User: The target is the universal stress protein UspA from a Clostridiaceae bacterium: MNTYRSVLVCVTQQKSCERLIKAGAGLKRKDGTLYVIHVTKENWNFVDNHKDGKALEYLYNQAKSHGADLTILNSDKIPETIAQFAQHYEIELIIAGEGPKGSDNLFIKRLSSLLEGTETEIQIIPS

The starting design is an 88-residue minibinder: QNKYLREIFRLIAELLQKVKNLEITIPPFNDEDGKSVIKFEFTPPSEDGDKPFPLDFDVDEDEDEDVDYEEFEKAKEKLLKFMQEIEQ

This is the structural model for those sequences.
Amino acid sequence: MNTYRSVLVCVTQQKSCERLIKAGAGLKRKDGTLYVIHVTKENWNFVDNHKDGKALEYLYNQAKSHGADLTILNSDKIPETIAQFAQHYEIELIIAGEGPKGSDNLFIKRLSSLLEGTETEIQIIPS
Amino acid sequence: QNKYLREIFRLIAELLQKVKNLEITIPPFNDEDGKSVIKFEFTPPSEDGDKPFPLDFDVDEDEDEDVDYEEFEKAKEKLLKFMQEIEQ
């Protein structure tokens, strides 16, 4: 099984957070770095029903339990933001989950296009 | 259950709601003088994008007899001041 020096886990839904982070941790080299990124847009609808900070604390604890840096960013251009992050930190592997039907295709296609010609791989982890 | 840490996360959630393109990075673990500490590293919105803004603070992760409430209040004050500056 391939192992990577830098793995970026893209979390868009709290329900899939633990599963995706575990997958990234399993693919990372022991001396590698695990990154977890959550990018939201608009005037924040950040994780429904968790306006009291619980959703952020949960995400932090999941990332912490796997030794991952957690980055949270509010942006209207999610694939572009992730691609810029990946290039800046020289990410070797991006992990993302299956999103809602239809929207997955556009996000993955745009992200793949932005990373074309780089060494960065993308893996989609099924539900 | 750390009430003070929960409040810091609540303020951060509120800040993210108000400020676009704000990047917040939280490293996984830091230990100082036998205390579990969480570091919050902020990069404010900038057209230059690559220059860090020095709004960093640490908070005690544990809620026990050794908790420094002054440290939590300082972190809270930094967050509130930062929110005021960004809104201007």

Where do they meet?

Model: The binder's first strand pairs with the target strand running from D69 to S75. Its first helix lies against the target helix carrying L56, E57 and Y60, and reaches the loop around D52. All structures and binding outcomes here are computed by prediction, not measured. Each variant mutates the running best binder and is compared with it.

User: What does P28A do?

Model: It is predicted to bind more tightly and becomes the running best. In the binder's first strand, proline rests against target G67, A68 and D69. Alanine stays against G67 and A68 and adds a backbone hydrogen bond to D69, plausibly because it has the amide hydrogen that proline lacks.

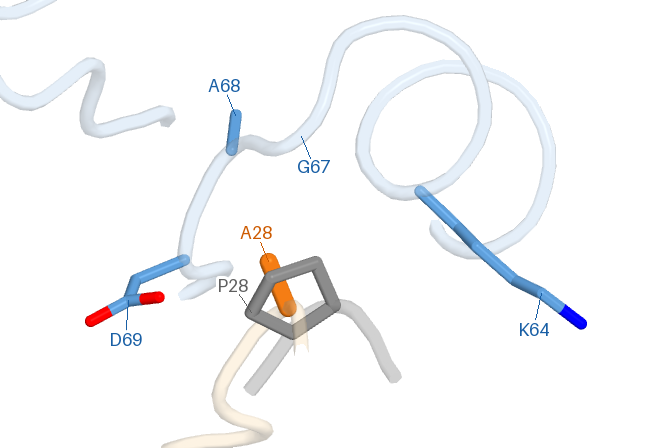
P28A beside target K64, G67, A68 and D69, with the old side chain gray, the new one orange and target residues blue. Only one of the repeated predictions is pictured each time, with dashes for its possible hydrogen bonds; only those that persist from model to model count as bonds in the text.

User: And E14K?

Model: Predicted binding is essentially unchanged, so it is not kept. Neither side chain at this first-helix position holds a target contact, which probably explains why reversing the charge matters little.

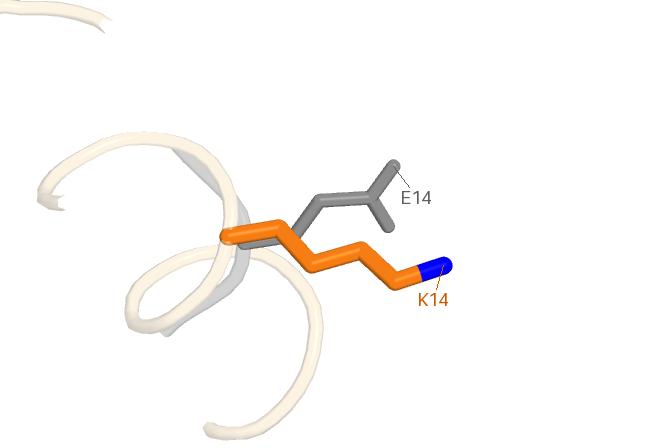
E14K, with no target residue near enough to draw.

User: What about V19P with E23D?

Model: The calculation strongly disfavors the pair. Binder loop position 19 loses its faint contact with target N74, and strand position 23 shifts from target T71 to L73. Binder L16 and N21 lose their backbone hydrogen bonds to N74, although K20 gains one while losing its salt bridge to target D76. Proline may distort the loop, but the mutations cannot be separated.

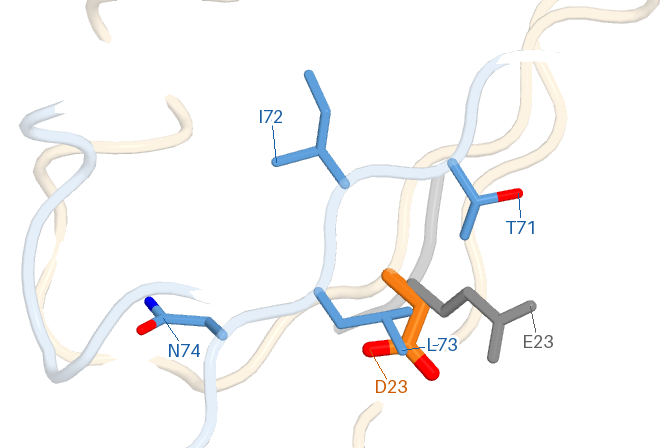
E23D with target T71, I72, L73 and N74.

User: I24V together with P27T?

Model: Tighter binding is predicted, and both join the running best. Position 24 keeps its backbone pairing with target I72, and position 27 still only grazes target D69. The gains lie elsewhere: binder L22 pairs with target N74, and binder A28 and I12 reach target Y60 and L56, respectively, though some other packing is lost. Removing another proline may help the strand settle.

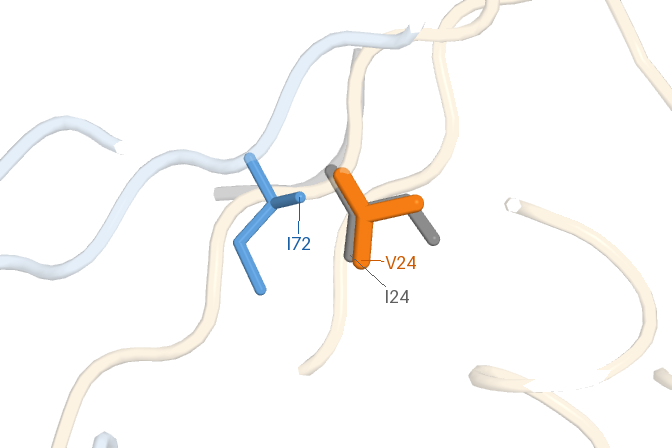
I24V next to target I72.

User: How do R10S and P52T fare?

Model: They are disfavored by the calculation. In the binder's first helix, R10 lies against target D52; serine keeps that contact and hydrogen-bonds to the backbone of target K51. Binder loop position 52 has no lasting contact either way. The contacts don't explain the loss, though removing a positive charge near an aspartate could contribute.

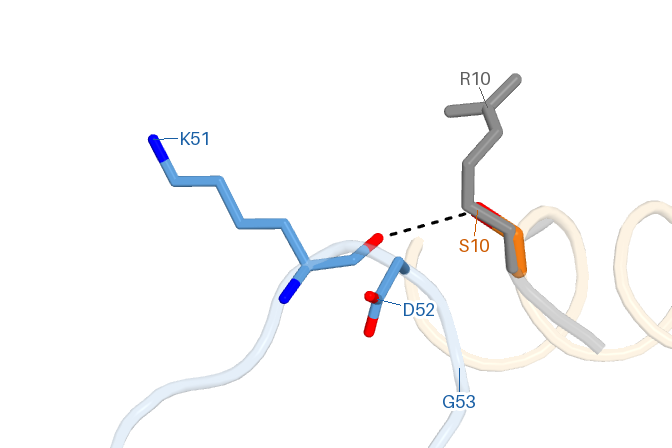
R10S near target K51, D52 and G53.

User: Suppose N21K, E23D and I38V are combined?

Model: That variant is predicted to bind more weakly. Binder strand position 21 loses its backbone pairing with target N74. D23 leaves target T71, stays against L73 and bonds to the N74 backbone, while V38, in the second strand, still meets target Y60. Binder L16 and V19 also release N74, and K20 releases target D76, suggesting that this end of the interface loosens.

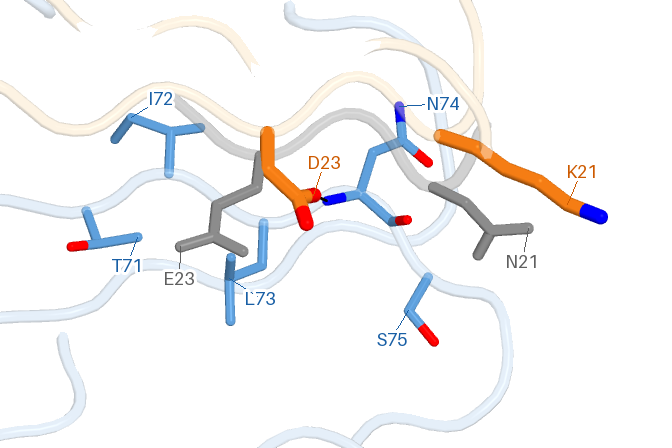
E23D and N21K along target T71 to S75.

User: What about R6S, T27S and I38V?

Model: The calculation favors this set, making it the running best. In the first helix, R6 forms a salt bridge with target E57 but sits near the like-charged target K54. Serine hydrogen-bonds to E57, presumably without that repulsion. Binder S27 gains a hydrogen bond to target D69, V38 keeps its contact with target Y60, and Q17 reaches target D48. No single mutation can take the credit.

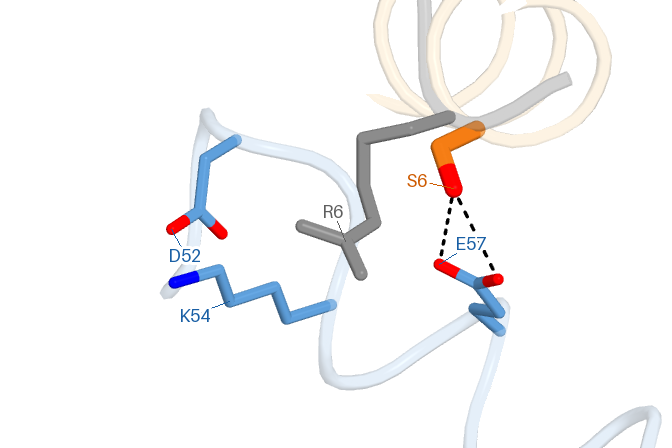
R6S with target D52, K54 and E57.

User: And E14K, Q17K and V19F?

Model: Predicted binding weakens. Binder K14 only brushes target N49, and K17, also in the first helix, trades glutamine's packing against target D48 and K51 for glancing contacts. Position 19 loses its backbone hydrogen bond to target N74, as does binder L22. E14K was neutral earlier, which points toward the other mutations.

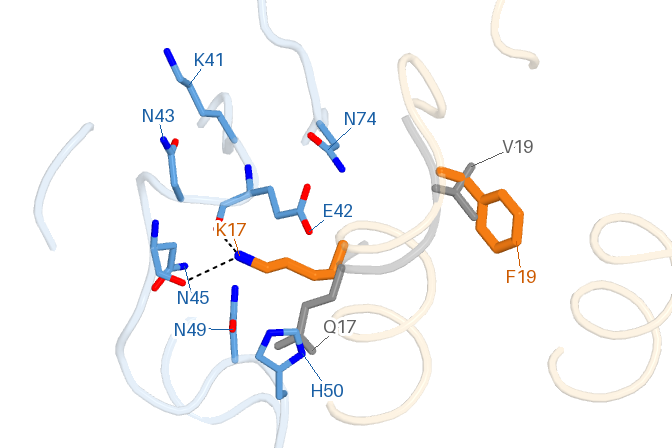
Q17K and V19F near target E42, N49, H50 and N74.

User: What happens with A28V?

Model: It is predicted to bind more weakly. Like alanine, valine lies against target Y60 and K64, while binder Q17 loses target D48. The local contacts reveal no cause, but a branched side chain may be too bulky here.

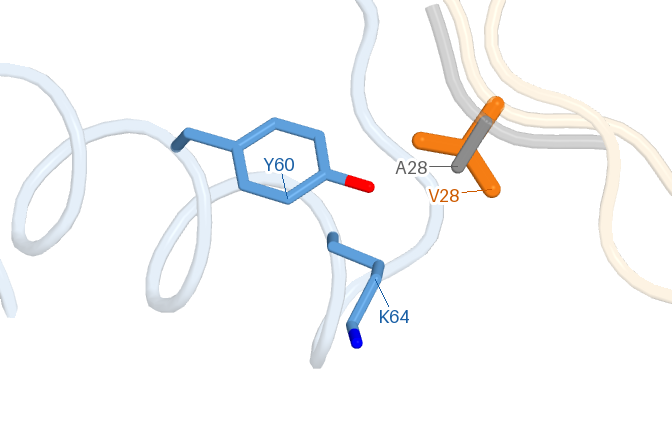
A28V against target Y60 and K64.

User: Does V24I change anything?

Model: The prediction hardly moves, and valine stays. Either residue pairs with target I72 through its backbone, with gains and losses elsewhere. This hints that P27T mattered more than I24V earlier, though the binder has changed since.

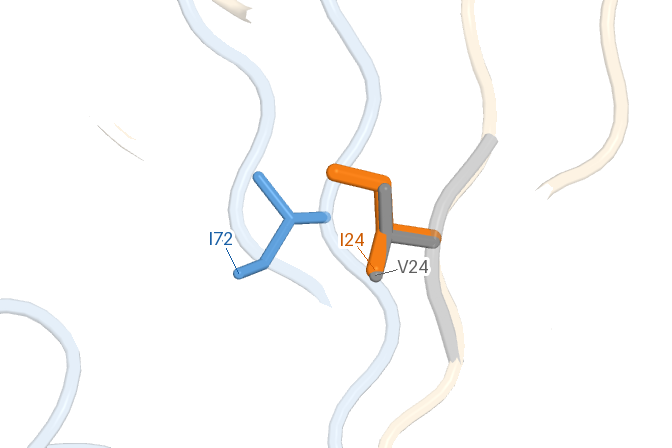
V24I beside target I72.

User: And Q1T?

Model: The calculation has no clear preference, so glutamine stays. At the binder's N-terminus, threonine still touches target E57 and hydrogen-bonds to it instead of to target N61, apparently an even exchange.

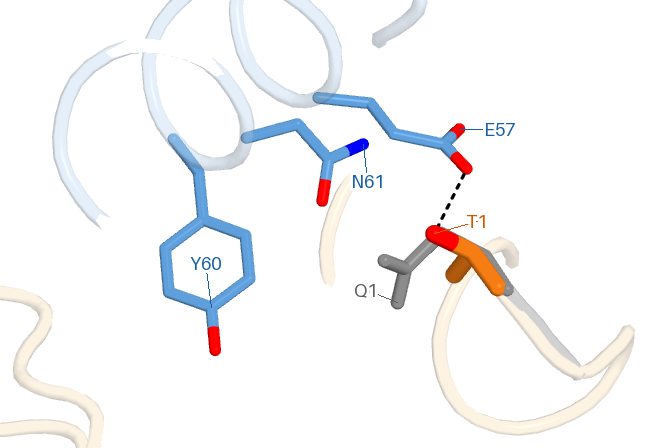
Q1T with target E57, Y60 and N61.

User: What do K20F and V24L do?

Model: The pair is heavily disfavored by the calculation, which cannot place the binder reliably, so new contacts are unknown. Phenylalanine cannot make the salt bridge from binder loop residue K20 to target D76. Leucine favors strands less than valine or isoleucine does, and might unsettle the pairing with target I72. Either could be responsible.

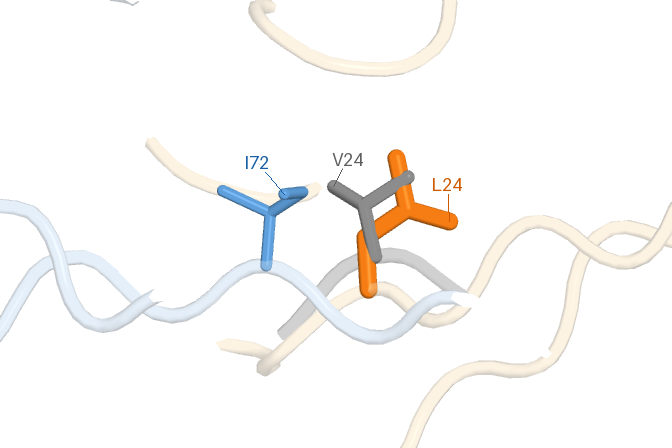
V24L near target I72, with the variant laid onto the earlier design's pose.

User: How about Q17K with E71Q?

Model: Predicted binding stays level, and neither is adopted. Binder K17 exchanges target D48 and K51 for a hydrogen bond to N49 and a salt bridge with D52. Losses elsewhere, including binder V19's bond to target N74, may offset this. Binder position 71, in the second helix, stays off the interface.

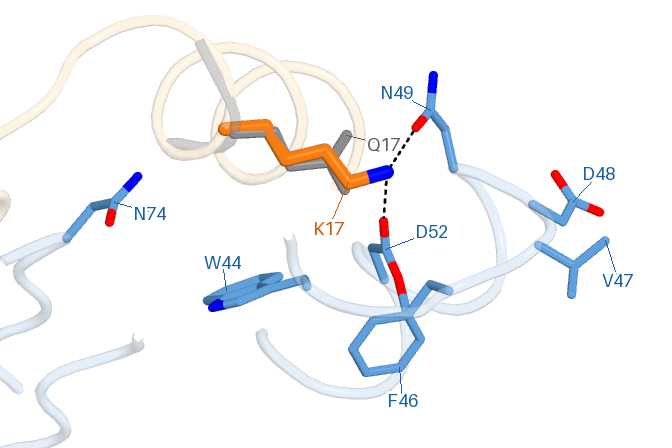
Q17K among target D48, N49, D52 and N74.

User: And Q17K with V19F?

Model: Here the calculation predicts weaker binding. Binder K17 again engages target N49 and D52, but F19 and L22 lose their backbone bonds to target N74. Since Q17K was tolerated alongside E71Q, the bulky phenylalanine is the likelier cause.

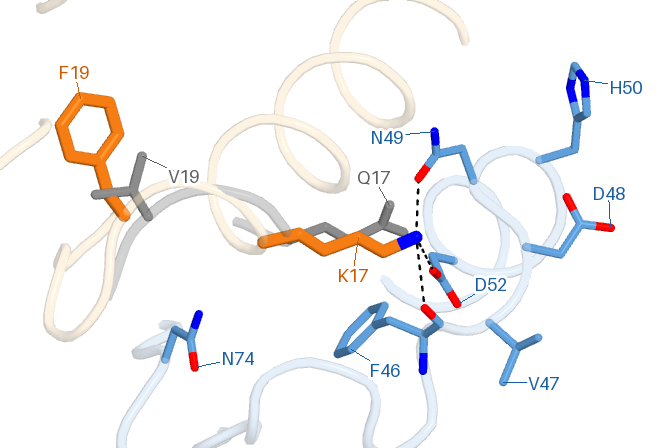
Q17K and V19F near target F46, N49, D52 and N74.

User: What of A13S and L22F?

Model: The combination is disfavored by the calculation. Position 13, in the binder's first helix, only skims target G53 and L56, with serine also skimming H50. Binder F22 retains the backbone pairing with target N74, while Q17 loses target D48. These small shifts leave the result unexplained.

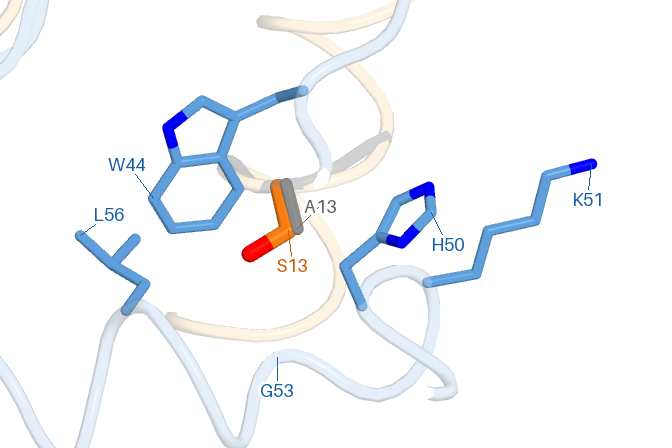
A13S near target H50, G53 and L56.

User: S6G, T25Q and A28S?

Model: Together they are predicted to bind more weakly. Binder G6 gives up the hydrogen bond to target E57. Strand residue Q25 touches target T71 but hydrogen-bonds to target Y89 instead. Binder S28 keeps target K64 but loses Y60, and S27 loses its bond to target D69. Any of these losses could contribute.

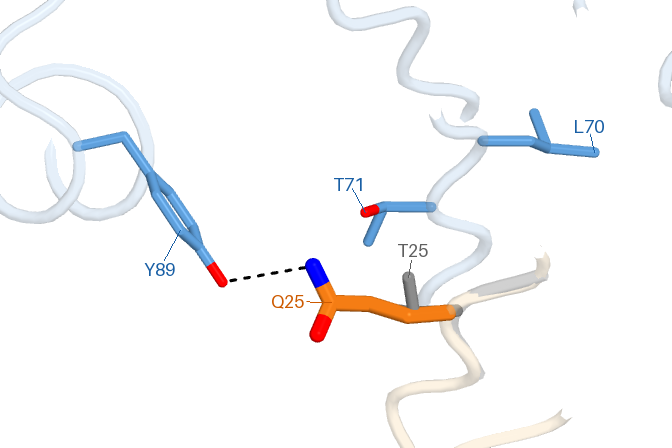
T25Q with target L70, T71 and Y89.

User: And I12H with E61K?

Model: Much weaker binding is predicted. In the first helix, I12 nestles against target L56, which the more polar histidine scarcely reaches. Binder loop residue E61 hydrogen-bonds to target Y60 and forms a salt bridge with K64; lysine does neither and may be repelled by K64. Both losses could matter.

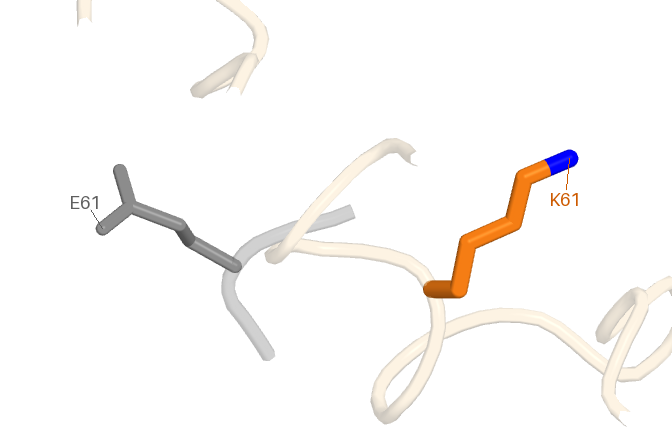
E61K, with the old binder laid onto the new pose and no target residue near enough to draw.

User: Which design comes out best overall?

Model: The one carrying R6S, I24V, P27S, P28A and I38V: QNKYLSEIFRLIAELLQKVKNLEVTISAFNDEDGKSVVKFEFTPPSEDGDKPFPLDFDVDEDEDEDVDYEEFEKAKEKLLKFMQEIEQ

It is predicted to bind far more tightly than the starting design, with a confidently modelled interface.

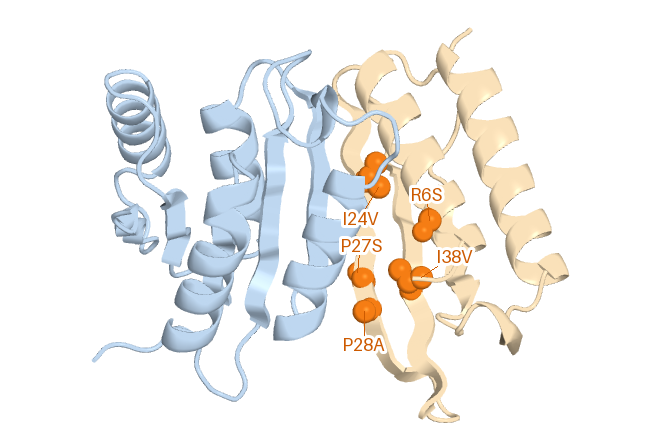
The final complex, with the target pale blue, the binder pale orange and side chains that differ from the start as orange spheres.

User: So what does this target want from a binder?

Model: The predictions favor a binder strand whose backbone pairs with target L70, I72 and N74. Along it, they favor valine or isoleucine at 24, small hydroxyl side chains at 25 and 27 facing target T71 and D69, and alanine at 28. Hydrophobic binder residues F9, I12, L16, I26 and V38 cover target L56, Y60 and I72. Around them, binder S6 bonds to target E57, and binder K20 and E61 complement the charges of target D76 and K64.

The predictions argue against proline or valine at binder position 28. From combined mutations, and so less certainly, they also argue against proline or phenylalanine at 19, aspartate at 23, histidine at 12, and removing the charge partners at 20 and 61.